The target is a DUF2384 domain-containing protein from Sphingomonas: MDTVIETKPQSRTRRFRANDAKRMEPNAMRRQAALAQSAWHHLRESGAAVTFINTHNVALGARPIDIAVASDEGLLRVLTELKTVATVQP

The starting antibody Fv, numbered sequentially along each chain (H: heavy, L: light, target residues unprefixed): VH: QVQLQQSGAEVKKPGESLKISCEASGYTYTDDVIGWVRQMPGKGLEWMGIILVDFGVTRYSPPFQGQVTITADRSITTAYLEWSSLKASDTAMYYCAREPDERGAGVFDPWGQGTLVTVSS VL: DIQMTQSPDSLAVSLGERATINCESSQTVLHTRIGKNALAWYQQKPGQPPKLLISWASTRASGVPDRFSGSGSGTSFTLTISSLQAEDVAVYYCQQYYYSSVTFGQGTRLEIK

Computed backbone of the complex, before any changes:
Amino acid sequence: MDTVIETKPQSRTRRFRANDAKRMEPNAMRRQAALAQSAWHHLRESGAAVTFINTHNVALGARPIDIAVASDEGLLRVLTELKTVATVQP
Amino acid sequence: QVQLQQSGAEVKKPGESLKISCEASGYTYTDDVIGWVRQMPGKGLEWMGIILVDFGVTRYSPPFQGQVTITADRSITTAYLEWSSLKASDTAMYYCAREPDERGAGVFDPWGQGTLVTVSS
Amino acid sequence: DIQMTQSPDSLAVSLGERATINCESSQTVLHTRIGKNALAWYQQKPGQPPKLLISWASTRASGVPDRFSGSGSGTSFTLTISSLQAEDVAVYYCQQYYYSSVTFGQGTRLEIK
């Protein structure tokens, strides 16, 4: 009588706690700067840029800032949405 | 006015490496996106991928992922397209093109003059 | 992946007559929040790079003559040249750019009859 043992994948995640001092990695800092620069360039008003960056965007599924700092692909997705919206709004 | 100047035509043998260039002039300090487009002899346009020049961020069309490398040198506003090992099927005209600020992401204007790459034994 | 199919593959039109080129997308390219279709048209004359004619389905690029117009809805789009000129001999491509996706149609060759 043989027993087949199924190995569970090891949990990969370690959660960050509130109040942990967390240094933004250099690439995340660069991505944040890129988003800020692009938003001000395309929207031409600081209030509009700040609003876009920090407001949940339905098309993107989260706040632009959170998506952009997470990855290079995320930054490109956010910049694409920004340029499209800015181009067609009066 | 923005212009895109590409490097000259290349004649190569299979297995050789190649890096062609696309230099933007007249406009340098934005989040410019440069795209690369292949046109095989007698065929249509195929989008290969894009690069955000100032930050080196790329996206490839799936058929080209892992087949070519798109890079940039932001200090001279130049994008590059590179093969580590050319095949005869890489024979084509290669265009670079820029996403303009006012037309939305994924639209291209202007285009470079093209770089003809011929790969044959 | 959004497929773009043009028709016809080629056509010949007399000078001064109307030319019509069709483009069909395999799915919607309507950006619903903006209310516009993410569709562009390009002209490629012999020996030259492509040139942007139209964006957002119907907006002419700067310097493009009024005889070029774009229209369409749903998945069906049309480029119209209202009075063909000799310099309009080219291959015409449609292109979708729906949410950062990029695909070109196969091209339509336009000749003078």

All structures and outcomes here come from computed predictions, not from measurements.

What does L:His31→Tyr + L:Ile34→Asn do in CDR-L1?

Prediction: Predicted affinity holds about level, so the parent sequence (the best so far) stays. Both positions still touch Thr84. The tyrosine also reaches Thr80, while the asparagine gives up Val88, so a gain may offset a loss.

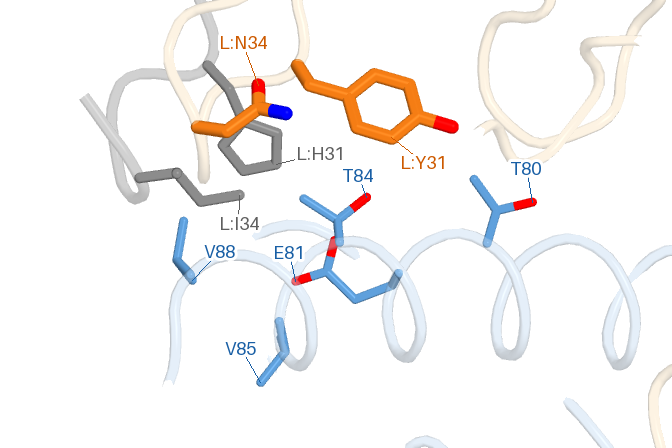
L:His31→Tyr + L:Ile34→Asn near Thr80, Thr84 and Val88, with old side chains gray, new ones orange and target residues blue. Here and below, any dashes link polar atoms that lie close in one sampled model; the description keeps to bonds found in a majority of the models.

What follows from H:Phe55→Tyr in CDR-H2?

Prediction: Predicted affinity falls. The phenylalanine rests against Ala34, and the variant cannot be placed reliably. This nonpolar contact may have no place for an added hydroxyl.

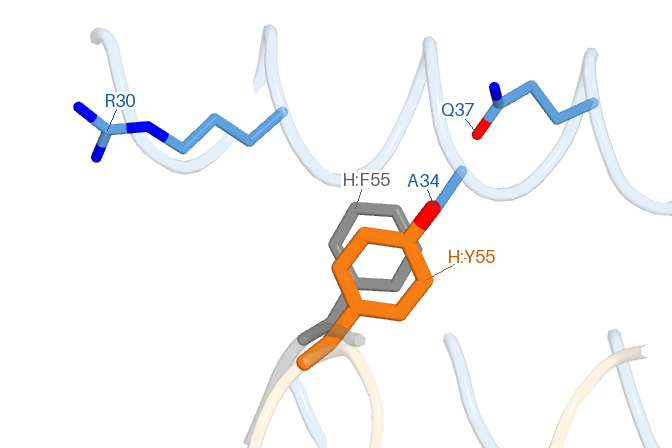
H:Phe55→Tyr near Arg30, Ala34 and Gln37.

How does H:Arg103→Lys in CDR-H3 fare?

Prediction: It lowers predicted affinity. The arginine has no lasting target contact and lysine keeps its charge, yet the binding mode becomes uncertain. The contacts do not explain why.

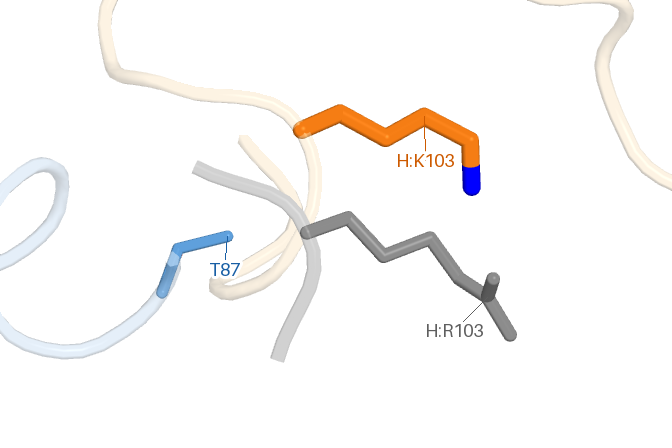
H:Arg103→Lys near Thr87.

What about H:Glu102→Leu, next door?

Prediction: Predicted affinity falls. The glutamate only grazes Thr87, and the variant has no dependable pose. The charge may matter to the loop or its surroundings.

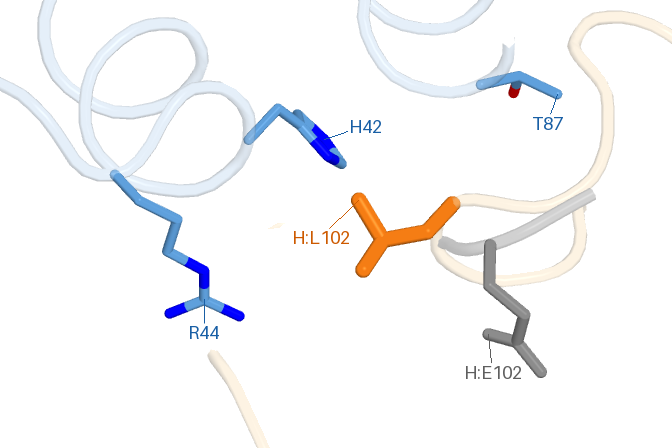
H:Glu102→Leu near His42, Arg44 and Thr87.

What does L:Ser100→Arg do in CDR-L3?

Prediction: Predicted affinity rises, and the mutation joins the parent sequence. Where serine rests against Thr80, arginine hydrogen-bonds to it. The H:Pro100 backbone also gains a hydrogen bond to Lys83, and these bonds plausibly outweigh the lost packing of H:Asp101 against His42.

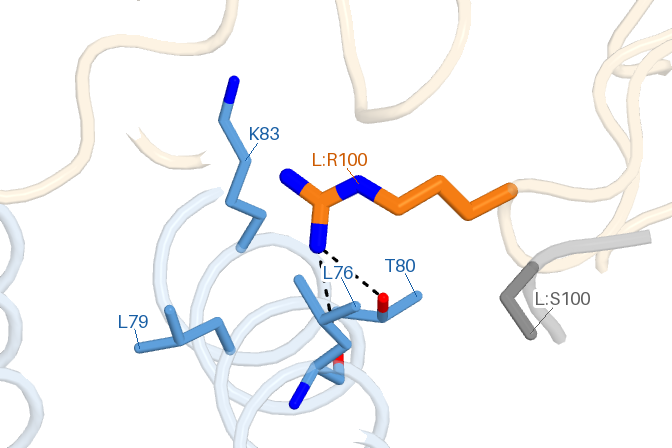
L:Ser100→Arg near Leu76, Thr80 and Lys83.

How does L:Arg33→Ser in CDR-L1 fare?

Prediction: It raises predicted affinity and is carried forward. The arginine's salt bridge with Glu81 gives way to glancing contact with Glu81 and Val85, and H:Asp31 loses its packing against Ser38. These losses do not explain the rise, though a small side chain may fit more easily beside this helix.

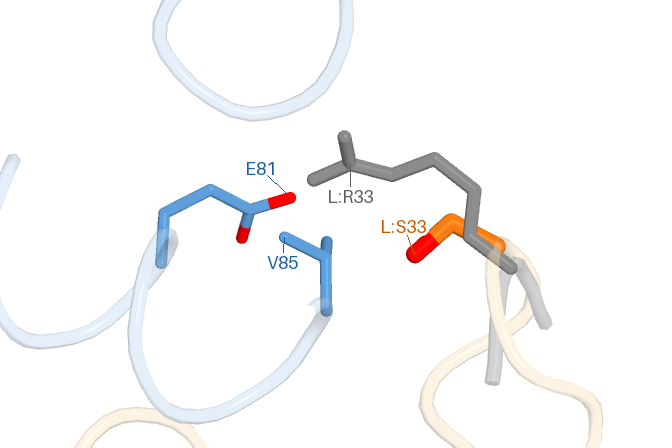
L:Arg33→Ser near Glu81 and Val85, with the old binder overlaid on the new pose.

What follows from H:Thr30→Asp + H:Glu99→Leu, in CDR-H1 and CDR-H3?

Prediction: Predicted affinity falls sharply. In the parent sequence, the threonine touches Gln37 and the glutamate forms a salt bridge with Lys83; the variant's placement is unreliable. Leucine cannot make that bridge, a likely cost, but neither mutation is tested alone.

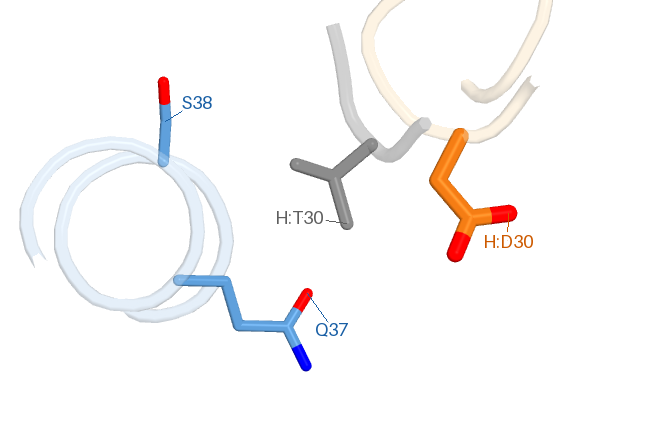
H:Thr30→Asp near Gln37 and Ser38, overlaid on the earlier pose.

What happens with H:Phe55→Asp + L:His31→Pro?

Prediction: The fall in predicted affinity is large. In the parent sequence, the phenylalanine lies against Arg30, Ala34 and Leu75, and the histidine against Thr84. No trustworthy pose emerges for the variant. Charge in a largely nonpolar site, proline's constraint on the loop, or both could be responsible.

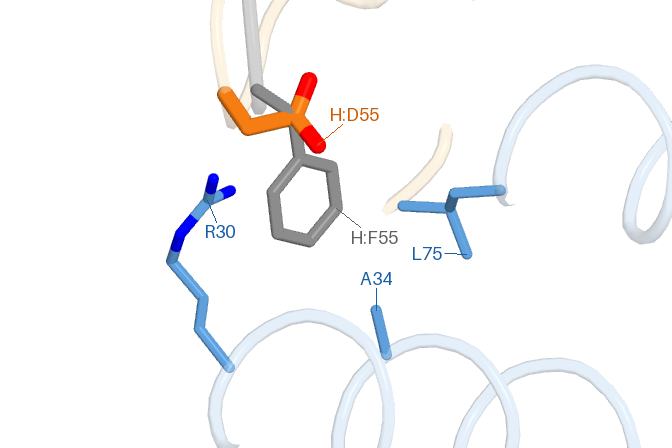
H:Phe55→Asp near Arg30, Ala34 and Leu75, overlaid on the earlier pose.

What about H:Glu99→Thr + L:Tyr99→Ala, in the two CDR3 loops?

Prediction: Predicted affinity falls steeply, and the binding mode is unresolved. The tyrosine only brushes Ala59, Thr80 and Glu81, so suspicion again rests on losing the bridge to Lys83. However, the ring may also support its own loop.

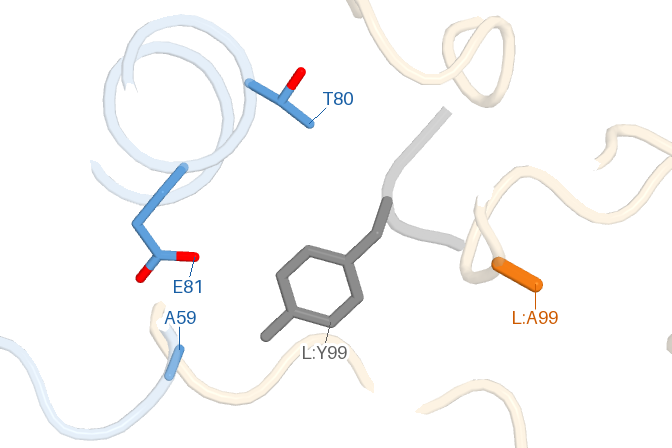
L:Tyr99→Ala near Ala59, Thr80 and Glu81, overlaid on the earlier pose.

What does L:Ile34→Thr do?

Prediction: Predicted affinity hardly moves, and the parent sequence stays. Isoleucine touches Thr84 and Val88, whereas threonine touches Val85 and Val88, and L:Trp56 shifts from Thr87 to Val88. Threonine's methyl group may preserve enough nonpolar contact.

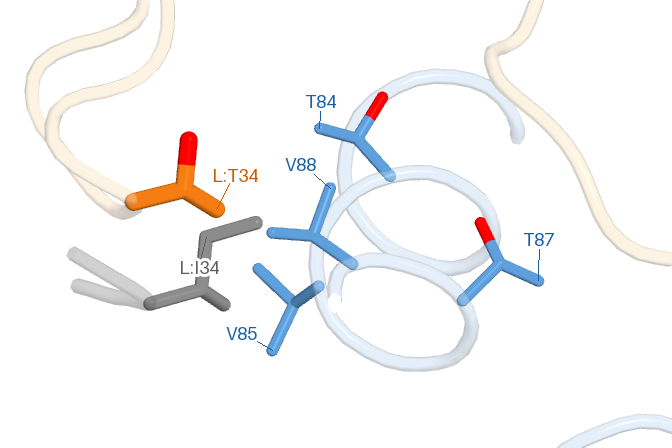
L:Ile34→Thr near Thr84, Val85 and Val88.

How does L:Ser33→Tyr fare?

Prediction: Predicted affinity falls. The ring settles against Val85, which serine only skims, but H:Asp31 trades its hydrogen bond to Ser38 for packing, and L:Trp56 leaves Thr87. Bulk here may disturb the fit elsewhere.

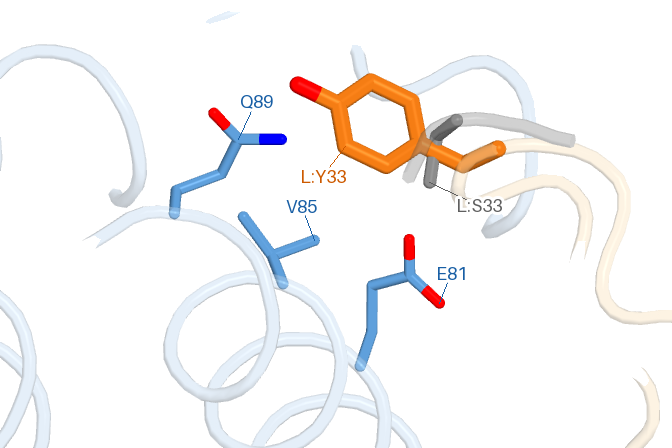
L:Ser33→Tyr near Glu81, Val85 and Gln89.

What follows from H:Leu52→Tyr + H:Asp54→Ser in CDR-H2?

Prediction: Predicted affinity rises, and both mutations enter the parent sequence. Leucine touches only Leu79, while tyrosine spans Leu76 and Leu79, and H:Phe55 now reaches Leu79 too. Better coverage of these leucines may outweigh the losses, which include the salt bridge from H:Arg59 to Glu73. Neither residue at H:54 makes steady contact, but the serine's share cannot be separated.

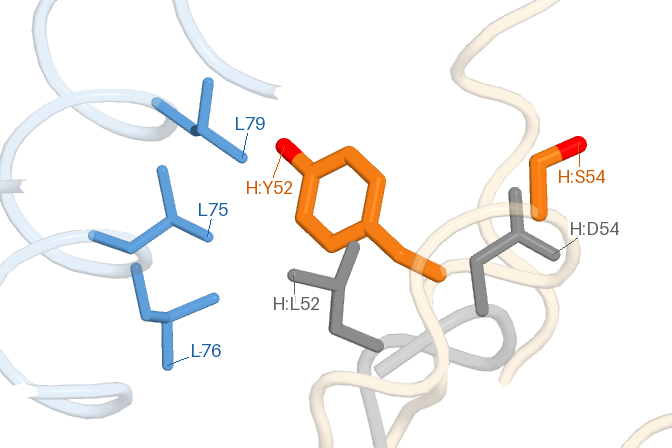
H:Leu52→Tyr + H:Asp54→Ser near Leu75, Leu76 and Leu79.

What happens with L:Ser33→Arg + L:Ile34→Val?

Prediction: Predicted affinity falls a long way. Arginine replaces the hydrogen bond serine now makes to Glu81 with a salt bridge, and touches Thr84. Valine meets Thr87 instead of Thr84, Val85 and Val88. Crowding at L:33 would fit earlier trials, but the lost isoleucine packing could also matter.

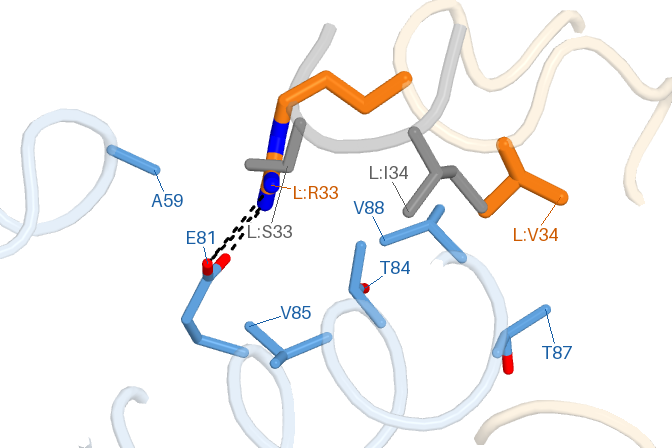
L:Ser33→Arg + L:Ile34→Val near Glu81, Thr84, Thr87 and Val88.

What does L:His31→Lys do?

Prediction: It lowers predicted affinity greatly. Histidine hydrogen-bonds to Glu81 and lies against Thr84, while lysine scarcely meets either, and L:Ser33 also loses its bond to Glu81. A compact ring apparently suits this spot better than a flexible chain, despite lysine's complementary charge.

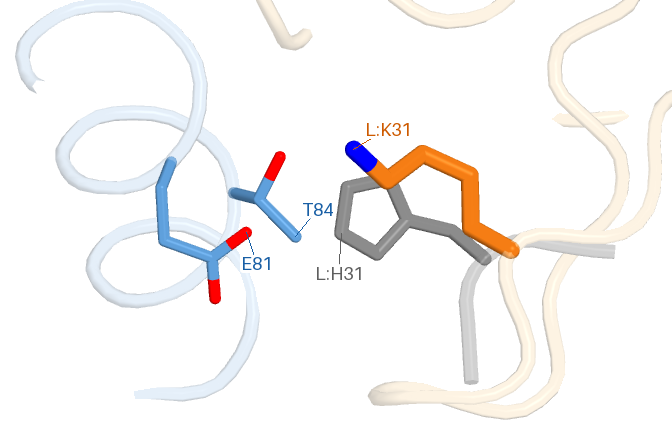
L:His31→Lys near Glu81 and Thr84.

What about L:Ile34→Ser?

Prediction: Predicted affinity falls. Serine keeps Val88 but loses Thr84 and Val85, and new contacts from L:Lys36 and L:Trp56 to Val88 seem not to compensate. Since threonine is tolerated in an earlier parent sequence, serine probably offers too little nonpolar surface.

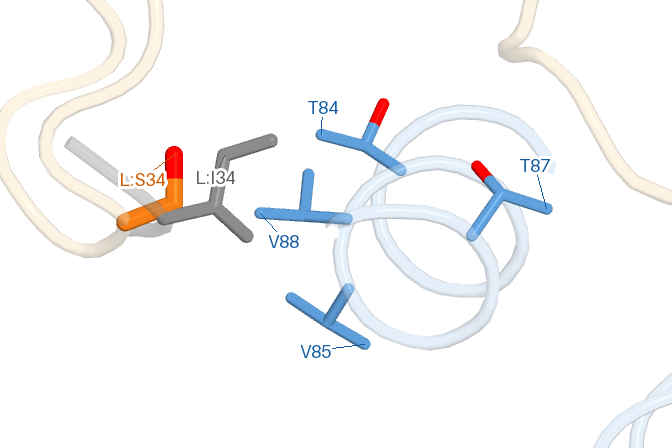
L:Ile34→Ser near Thr84, Val85 and Val88.

How does H:Asp101→Glu + L:His31→Tyr fare?

Prediction: The pair lowers predicted affinity. In CDR-H3, glutamate keeps aspartate's hydrogen bond and packing with His41. Tyrosine keeps Thr84, but both CDR-L1 hydrogen bonds to Glu81 vanish, and L:Ile34 leaves Thr84 and Val85. Tyrosine may cost more than in the first trial because histidine now has a bond to lose, though neither mutation is isolated.

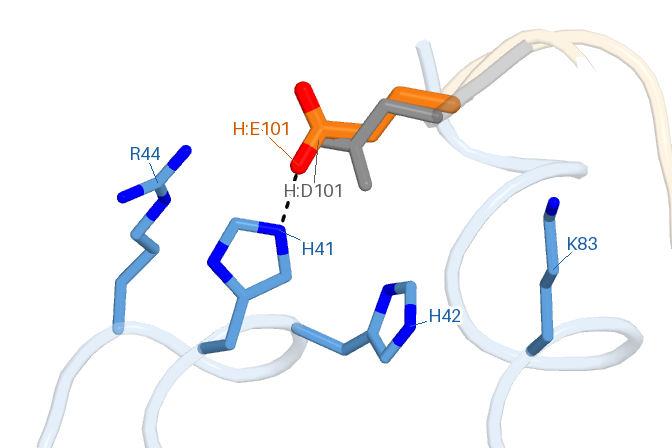
H:Asp101→Glu near His41, His42 and Lys83.

What follows from H:Asp31→Trp in CDR-H1?

Prediction: Predicted affinity falls sharply. Aspartate hydrogen-bonds to Ser38 and His42, whereas tryptophan leans on Gln37 and His41, and H:Thr30 loses Gln37. Bulky packing seems a poor substitute for those polar bonds.

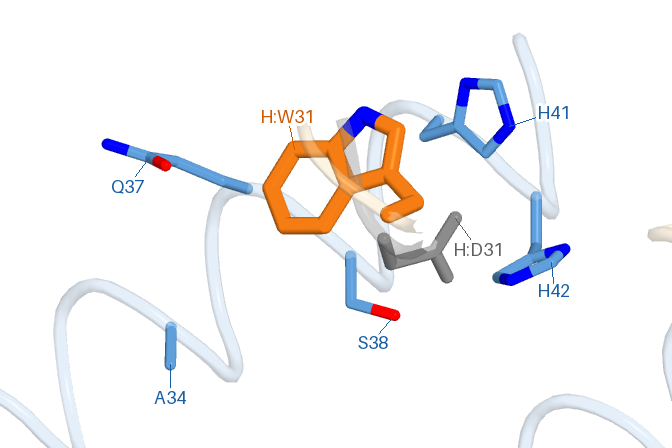
H:Asp31→Trp near Gln37, Ser38, His41 and His42.

The best design carries H:Leu52→Tyr + H:Asp54→Ser + L:Arg33→Ser + L:Ser100→Arg, with a confidently modelled interface and predicted affinity far above the start: VH: QVQLQQSGAEVKKPGESLKISCEASGYTYTDDVIGWVRQMPGKGLEWMGIIYVSFGVTRYSPPFQGQVTITADRSITTAYLEWSSLKASDTAMYYCAREPDERGAGVFDPWGQGTLVTVSS VL: DIQMTQSPDSLAVSLGERATINCESSQTVLHTSIGKNALAWYQQKPGQPPKLLISWASTRASGVPDRFSGSGSGTSFTLTISSLQAEDVAVYYCQQYYYRSVTFGQGTRLEIK

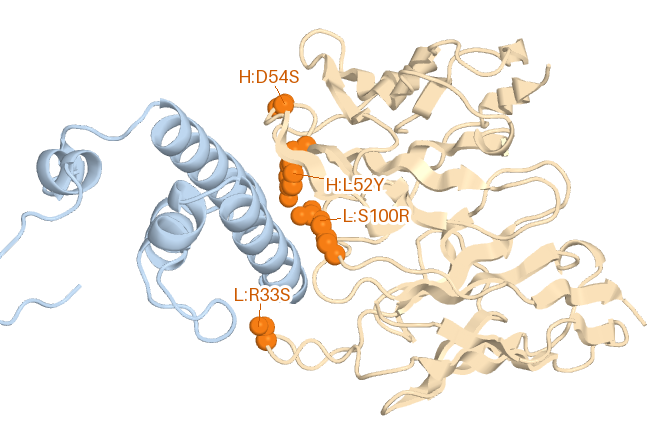
The final complex, with the target pale blue, the binder pale orange and the mutated side chains as orange spheres.

Against this target, the predictions favor acidic side chains at H:31 for Ser38 and His42, at H:101 for His41, and probably at H:99 for Lys83. They favor aromatic cover of Ala34, Leu76 and Leu79 by H:Phe55 and H:Tyr52, the latter tested only alongside H:Ser54. In the light chain, they favor L:Arg100 bonding to Thr80, L:His31 and a small L:Ser33 bonding to Glu81, and isoleucine or threonine at L:34 against Val85 and Val88.

They disfavor tryptophan at H:31, tyrosine at H:55, lysine at L:31, bulk at L:33 and serine at L:34. They also caution against treating H:Glu102 and H:Arg103 as free to change merely because these make little contact.